# Designing a nanobody against a cupin domain-containing protein from Alphaproteobacteria

Target: MPKVSQRFDPQSVDWRHAIDASDPSFLIDYEYSLLGYDLETGRLDMMLRFGSNGGHCQRHRHIASTVTLVIEGEQHIDEIQPDGSIRSTVRKKGDYAFAEADALPHNERGGPDGGTVVLAISTPDGRLFEYFDADMNSVRILTIADYVDAWGSGSVPGALGQSRASAA

Starting nanobody (both chains numbered sequentially): EVQLVESGGGLVQTGGSLRLSCTASGSISDFFFMGWYRQVPGTQYELVAGILSVGITFYEDSVKGRFTISRDNAKNTLYLQMNSLKPEDTGMYYCAGFSLLEHRMSWGQGTQVTVSS

Here is the predicted structure of the unmutated complex.
């Protein structure tokens, strides 16, 4: 059972802001909220919130299996195919998806009115996401424990260019 | 497999109210998400209101302030209170829930709501 945030009022959901504007062609700008976790069973539930300014998550792939539900606005996804081409998808409010482990790399952003999604993530070994730089070099793997530590300290897990220690 | 059965639809005048119920054949505590979707024939399904297992609720913009979703875990029942109904609320309303155990959405058979002018 998730134990970090048990708020039932969406106006009081606690958010952390991840931003890295050091590369204008690759604006990282989103918020996350840790809804809960279970390290023993390998579960993490969280919300992501994107504005309408084109800000996106860092490019990453889901190591963990993931259920996604769009609860506000739209989720715009650019998925990098093995041949290097981009597959673009838009998920609208009420759309849901299940993705098995070891998904392809992508980034995502909000639509014209932003976008809020809820993620239910399952990962038996604790690994969540593998992150890539703009040249597609693997730079970081984040775990449930990394998210728990960042949440407890009031910070943001492992984006490129963050002042927080990047090694976990 | 948990079955979902809706009730409470019907014909109502503009400005009226209805309360939809969705009773599950088993525990609804295993659903990550439950919600009400609606469809007017010839259109796509639209999420009207949803509630997460942690209690966070969300609504389609056109129903905010008029509709209220709630659930009673002891009765395995999801509700939709619909007030100030408009003709554009007419449609078939479906209860749905996403089970993390089965990695799939369960759907009810639907209940018709018709709002007359």
């Amino acid at each position: 059972m998730p134990k970090v945030s048990q708020r039932f009022d969406p106006q009081s959901v606690d958010w952390r802001h991840a931003i890295d504007a050091s590369d204008p062609s690759f604006l990282i700008d989103y918020e996350y909220s840790l809804l809960g976790y279970d390290l023993e069973t390998g579960r993490l539930d969280m919300m992501l919130r994107f504005g309408s300014n084109g800000g996106h998550c860092q490019r990453h792939r889901h190591i963990a299996s993931t259920v996604t539900l769009v609860i506000e606005g739209e989720q715009h996804i650019d998925e990098i195919q093995p041949d290097g081409s981009i597959r673009s998808t838009v998920r609208k409010k009420g759309d849901y998806a299940f993705a098995e482990a070891d998904a392809l790399p992508h980034n995502e952003r909000g639509g014209p009115d932003g976008g809020t999604v809820v993620l239910a993530i399952s990962t038996p070994d604790g690994r969540l996401f593998e992150y890539f730089d703009a040249d597609m070099n693997s730079v970081r793997i984040l775990t449930i424990a990394d998210y728990v530590d960042a949440w407890g300290s009031g910070s943001v897990p492992g984006a490129l260019g963050q002042s927080r220690a990047s090694a976990a | 497999e948990v079955q979902l059965v809706e009730s409470g639809g019907g014909l109502v005048q503009t400005g009226g109210s209805l309360r939809l119920s969705c009773t599950a054949s088993g525990s609804i505590s295993d659903f990550f998400f439950m919600g009400w979707y609606r469809q007017v024939p010839g259109t796509q399904y639209e999420l009207v209101a949803g509630i997460l297992s942690v209690g966070i609720t969300f609504y389609e913009d056109s129903v905010k302030g008029r509709f209220t979703i709630s659930r009673d875990n002891a009765k395995n029942t999801l509700y939709l209170q619909m007030n100030s109904l408009k003709p554009e609320d007419t449609g078939m309303y479906y209860c749905a829930g996403f089970s993390l155990l089965e990695h799939r959405m369960s759907w009810g058979q639907g209940t018709q709501v018709t709002v007359s002018s």

All structures and binding changes here are computed predictions, not experimental observations.

## Trial 1: G55Y/M105E

Q: The binder's G55 (CDR2) has no steady target contact, while M105 (CDR3) rests against target Y96. What do tyrosine and glutamate do here?

A: The pair is predicted to weaken binding greatly, and no reliable pose emerges. Added bulk or a charge at a nonpolar contact could be responsible.

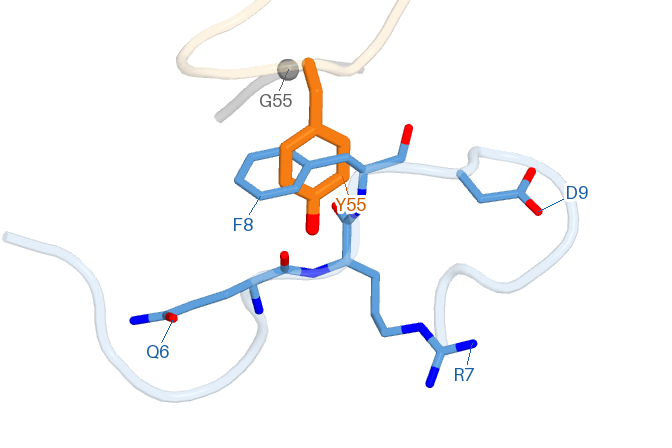
G55Y overlaid on the earlier pose near target Q6, R7, F8 and D9, with the old side chain gray, the new orange and target residues blue. Only one of the repeated predictions is pictured each time, with dashes for its possible hydrogen bonds; the text goes by what most predictions agree on, which may be fewer bonds.

## Trial 2: F33I

Q: Binder F33 (CDR1) packs against target L69. Can isoleucine take its place?

A: This mutation is computed to be highly unfavorable, leaving no trustworthy pose. Both residues are hydrophobic, so the ring's size or flat shape probably matters.

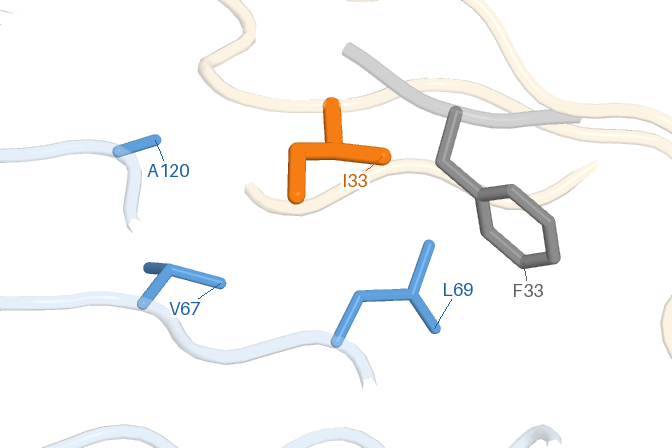
F33I with target V67, L69 and A120.

## Trial 3: Y59I/M105I

Q: Binder Y59 (CDR2) hydrogen-bonds through its backbone to target K93, and M105 touches target Y96. How do two isoleucines fare?

A: They are predicted to be harmful. I105 still meets Y96, but the pose shifts and I59 loses steady contact, so the missing hydrogen bond may contribute.

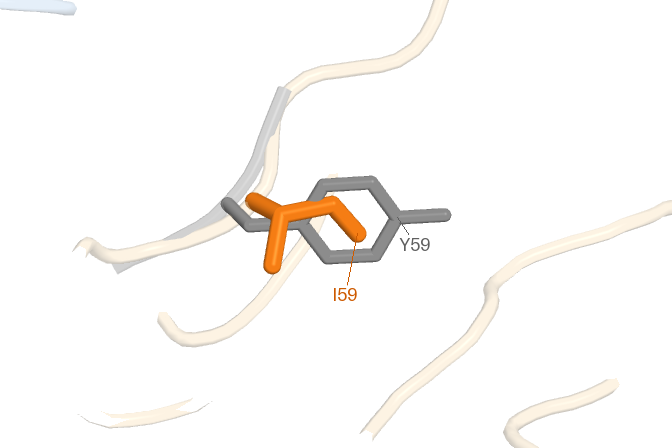
Y59I, with the old binder overlaid on the new pose and no target residue close enough to draw.

## Trial 4: L52S/Y59R

Q: Binder L52 (CDR2) leans on target V118, and Y59 bonds to target K93. What follows from serine and arginine?

A: Binding is predicted to weaken sharply, with no dependable pose. Serine may be too small and polar for V118, or arginine may repel K93.

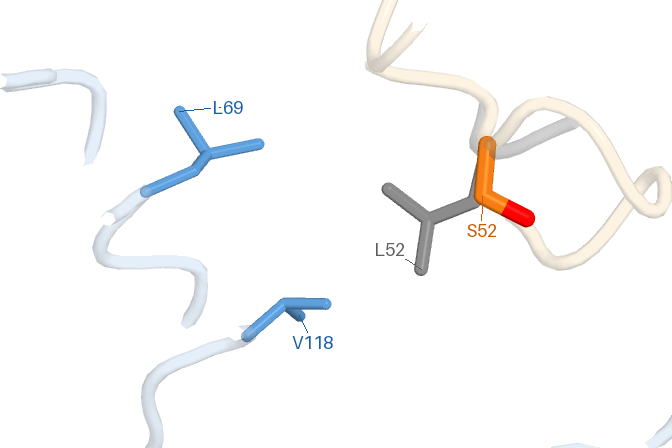
L52S overlaid on the earlier pose, with target L69 and V118.

## Trial 5: F32W

Q: Binder F32 (CDR1) contacts target V118 and A120. What does tryptophan change?

A: It is predicted to strengthen binding greatly and enters the working design. W32 keeps both contacts, adds target V67 and L69, and hydrogen-bonds to target D45. Binder I56 also gains target L35. The larger indole likely covers more hydrophobic surface while offering its NH to the acid.

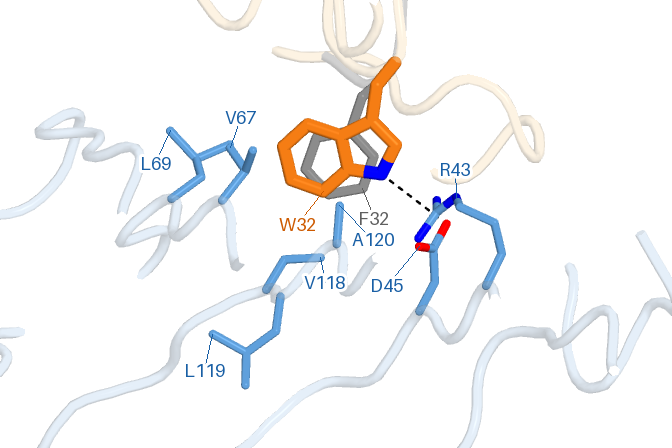
F32W with target D45, V67, L69, V118 and A120.

## Trial 6: F33Y/V54A

Q: Binder F33 meets target L69, while V54 (CDR2) only grazes target Q6. What about tyrosine and alanine?

A: The combination is computed to be unfavorable. Both contacts persist, and binder L47 and D61 gain packing and a salt bridge, respectively, with target K93. The contacts do not explain the decline.

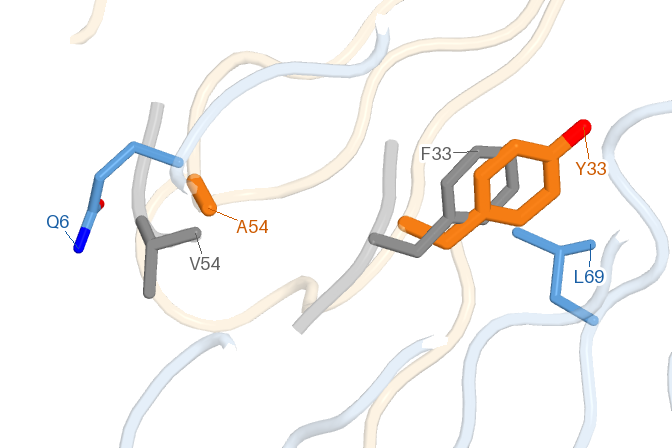
F33Y/V54A with target Q6 and L69.

## Trial 7: S99N/H103E

Q: In the binder's CDR3, S99 has no steady partner and H103 lies against target F98. How do asparagine and glutamate compare?

A: These mutations are predicted to be harmful. N99 finds no partner and E103 keeps F98. Binder W32 gains target L119 but loses its D45 bond, and binder L100 leaves target V67 and A120. Repulsion between E103 and target E100 might be disturbing the loop.

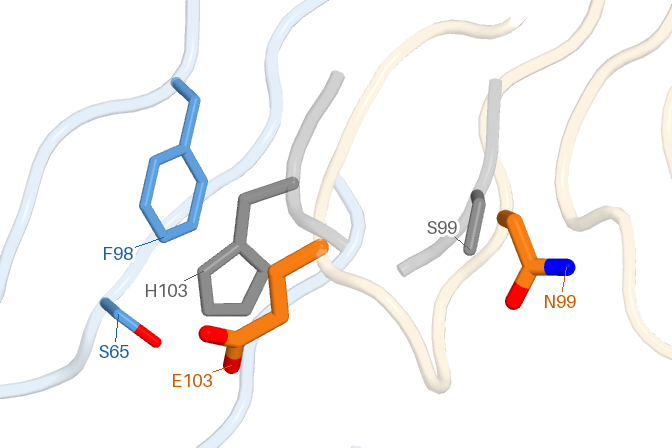
S99N/H103E with target S65 and F98.

## Trial 8: I56F/H103K

Q: Binder I56 (CDR2) touches target F8 and L35, and H103 touches target F98. What do phenylalanine and lysine bring?

A: The pair is computed to be favorable and joins the working design. F56 packs against target M47 instead. K103 keeps F98 and forms a salt bridge with target E100, though binder L100 loses target A120. The charge pairing plausibly helps, but neither mutation is tested alone.

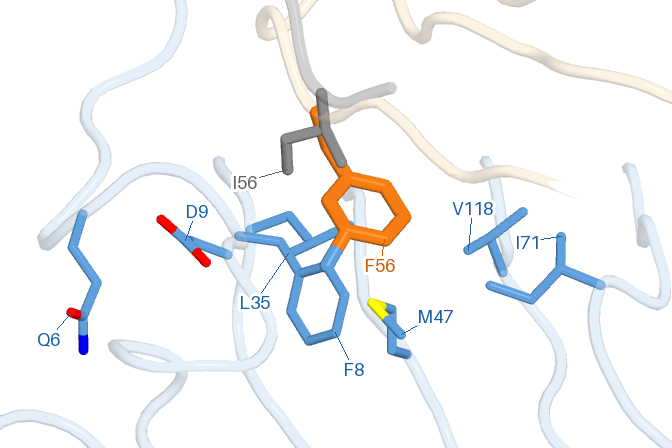
I56F with target F8, L35 and M47.

## Trial 9: F33L/F58Y

Q: Binder F33 and F58 (CDR2) both contact target L69, and F58 also reaches target I71. What happens with leucine and tyrosine?

A: A large weakening of binding is predicted. L33 keeps L69, while Y58 touches target F8 and I71 and hydrogen-bonds to the I71 backbone. However, the pose moves and binder W32 loses target L69 and V118. As trial 2 suggests, removing the ring at 33 may be costly.

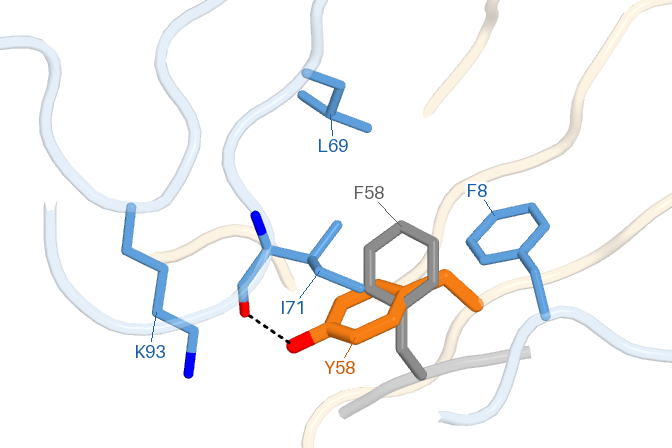
F58Y with target F8, L69, I71 and K93.

## Trial 10: F98Y/K103R

Q: The binder's F98 (CDR3) sits against target V67 and Y96, while K103 contacts the target's F98 and E100. How do tyrosine and arginine fare?

A: They are predicted to be helpful, and the working design takes both. Their contacts are preserved. Elsewhere, binder S29 gains a backbone hydrogen bond and D30 a salt bridge, both to target K3. Binder V54 reaches target R7, while F58 loses target L69. The benefit may be indirect and cannot be credited to either mutation.

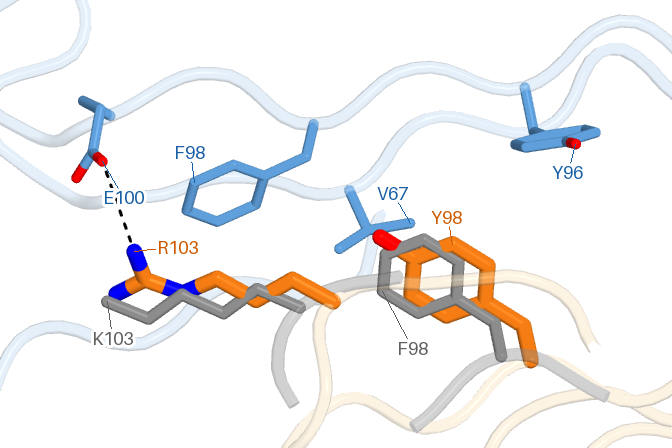
F98Y/K103R with target V67, Y96, F98 and E100.

## Trial 11: V54I/Y98D

Q: Binder V54 touches target R7 and L35, and Y98 touches target V67 and Y96. What do isoleucine and aspartate do?

A: Together they are predicted to weaken binding. I54 keeps only L35. D98 and the backbone of binder R104 hydrogen-bond to Y96, but D98 misses V67 and both bonds to target K3 disappear. New polar bonds apparently fail to offset these losses.

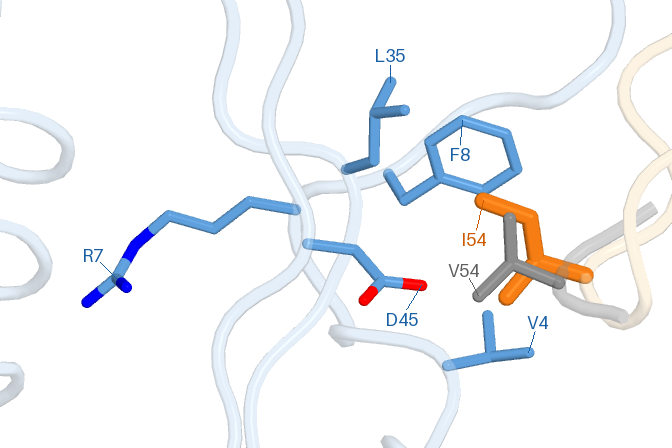
V54I with target V4, R7 and L35.

## Trial 12: W32M/L100Y

Q: Binder W32 bonds to target D45 and covers V67, L69, V118 and A120; binder L100 (CDR3) touches target M1, V67 and A120. What about methionine and tyrosine?

A: The change is computed to be very unfavorable. In a shifted pose, M32 meets target T66, V67, A120 and I121, Y100 meets target R43 and S122, and the bonds to target K3 vanish. Losing the indole and its hydrogen bond probably contributes.

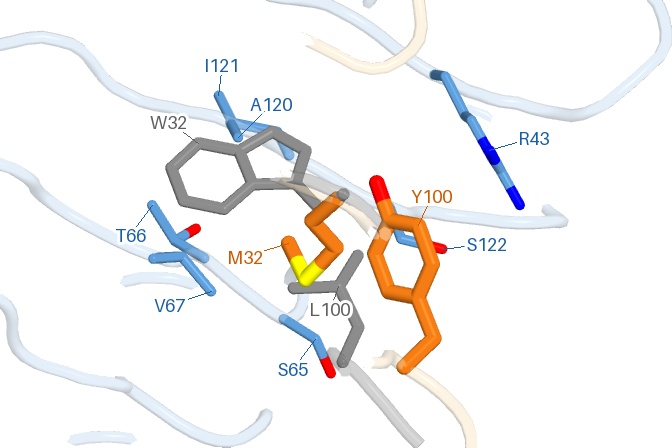
W32M/L100Y, with the old binder overlaid on the new pose, near target R43, V67, A120 and S122.

## Trial 13: G55A/R103F

Q: Binder G55 brushes target P10 and Q11, while R103 contacts target F98 and pairs with E100. How do alanine and phenylalanine compare?

A: This pair is predicted to be harmful. A55 skims target R7 and P10. F103 packs against target V67 and F98, but the bonds to target E100 and K3 are gone. Positive charge seems more useful at 103 than extra packing, though A55 may share the blame.

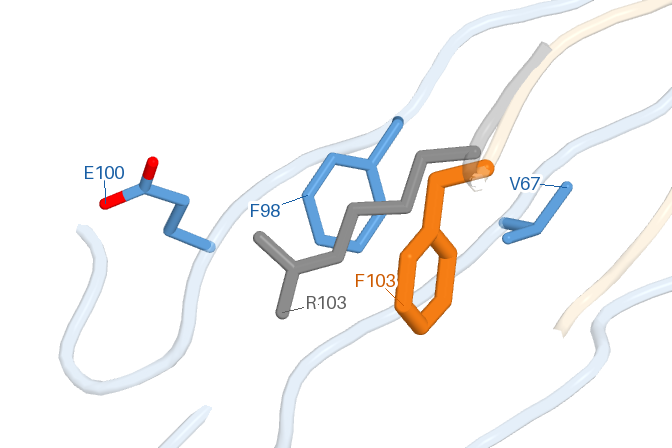
R103F with target V67, F98 and E100.

## Trial 14: S29T/F33D

Q: Binder S29 (CDR1) bonds through its backbone to target K3, and F33 contacts target L69. What follows from threonine and aspartate?

A: Binding is predicted to weaken severely, and no credible pose remains. Replacing a ring with a charge beside hydrophobic L69 is the likelier cause.

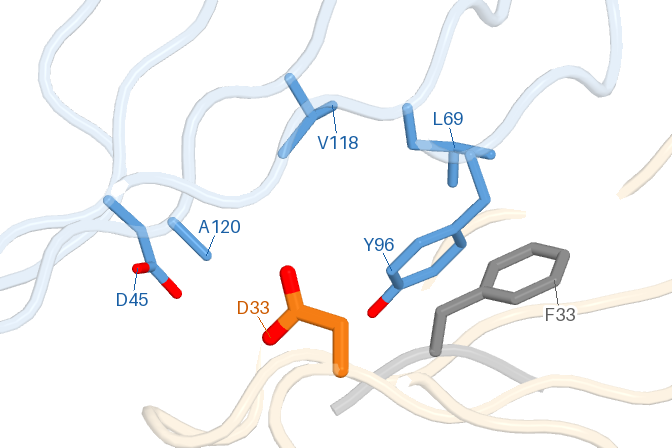
F33D with target D45, L69, Y96, V118 and A120.

## Trial 15: Y98N

Q: Binder Y98 spans target V67 and Y96. Can asparagine stand in?

A: It is computed to be unfavorable. Like D98, N98 touches and hydrogen-bonds to Y96 but misses V67, and the bonds to target K3 are lost. Binder V54 trades target R7 for V4. Since asparagine is neutral, the missing ring is the likely shared problem.

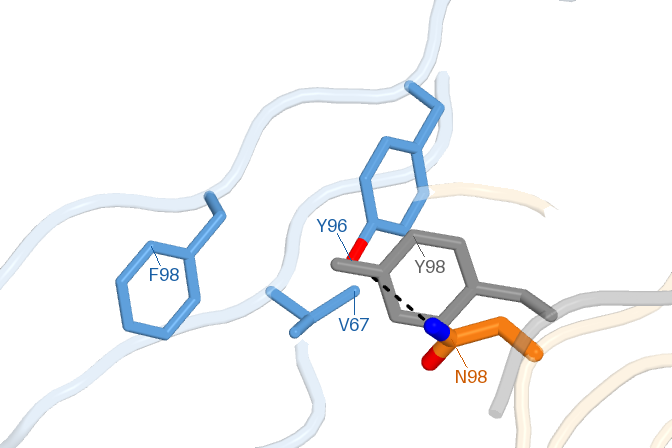
Y98N with target V67, Y96 and F98.

## Trial 16: D30E

Q: Binder D30 (CDR1) forms a salt bridge with target K3. What does the longer glutamate do?

A: The mutation is predicted to be harmless but brings no clear gain, so D30 stays. E30 has no steady contact, suggesting this bridge contributes little.

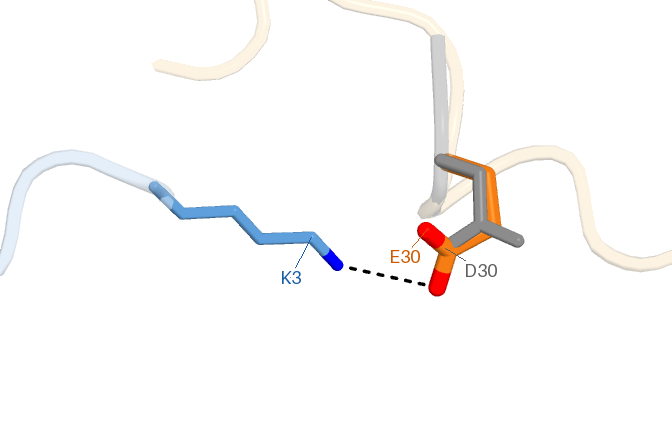
D30E with target K3.

## What this target wants

The best design comes from trial 10 and carries F32W/I56F/F98Y/H103R. It has a confidently modelled interface and is predicted to bind far more strongly than the starting nanobody.

Final sequence: EVQLVESGGGLVQTGGSLRLSCTASGSISDFWFMGWYRQVPGTQYELVAGILSVGFTFYEDSVKGRFTISRDNAKNTLYLQMNSLKPEDTGMYYCAGYSLLERRMSWGQGTQVTVSS

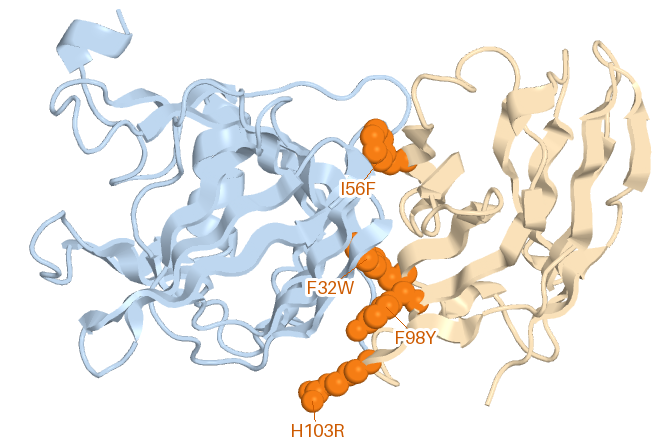
The final complex, with the target pale blue, the binder pale orange and the mutated side chains as orange spheres.

The predictions favor aromatic coverage of the target's hydrophobic strands. Tryptophan at binder position 32 has the clearest support, covering target V67, L69, V118 and A120 while bonding to D45. Binder 33 favors phenylalanine against target L69, and binder 98 a ring spanning target V67 and Y96.

Evidence from paired mutations also favors lysine or arginine at binder 103, beside target E100. More tentatively, it supports nonpolar residues at binder 52, 56, 58, 100 and 105, and keeping G55 and Y59.

The predictions argue against removing the rings at binder 32, 33 or 98, placing an acid at 103, or trading hydrophobic packing for an extra hydrogen bond.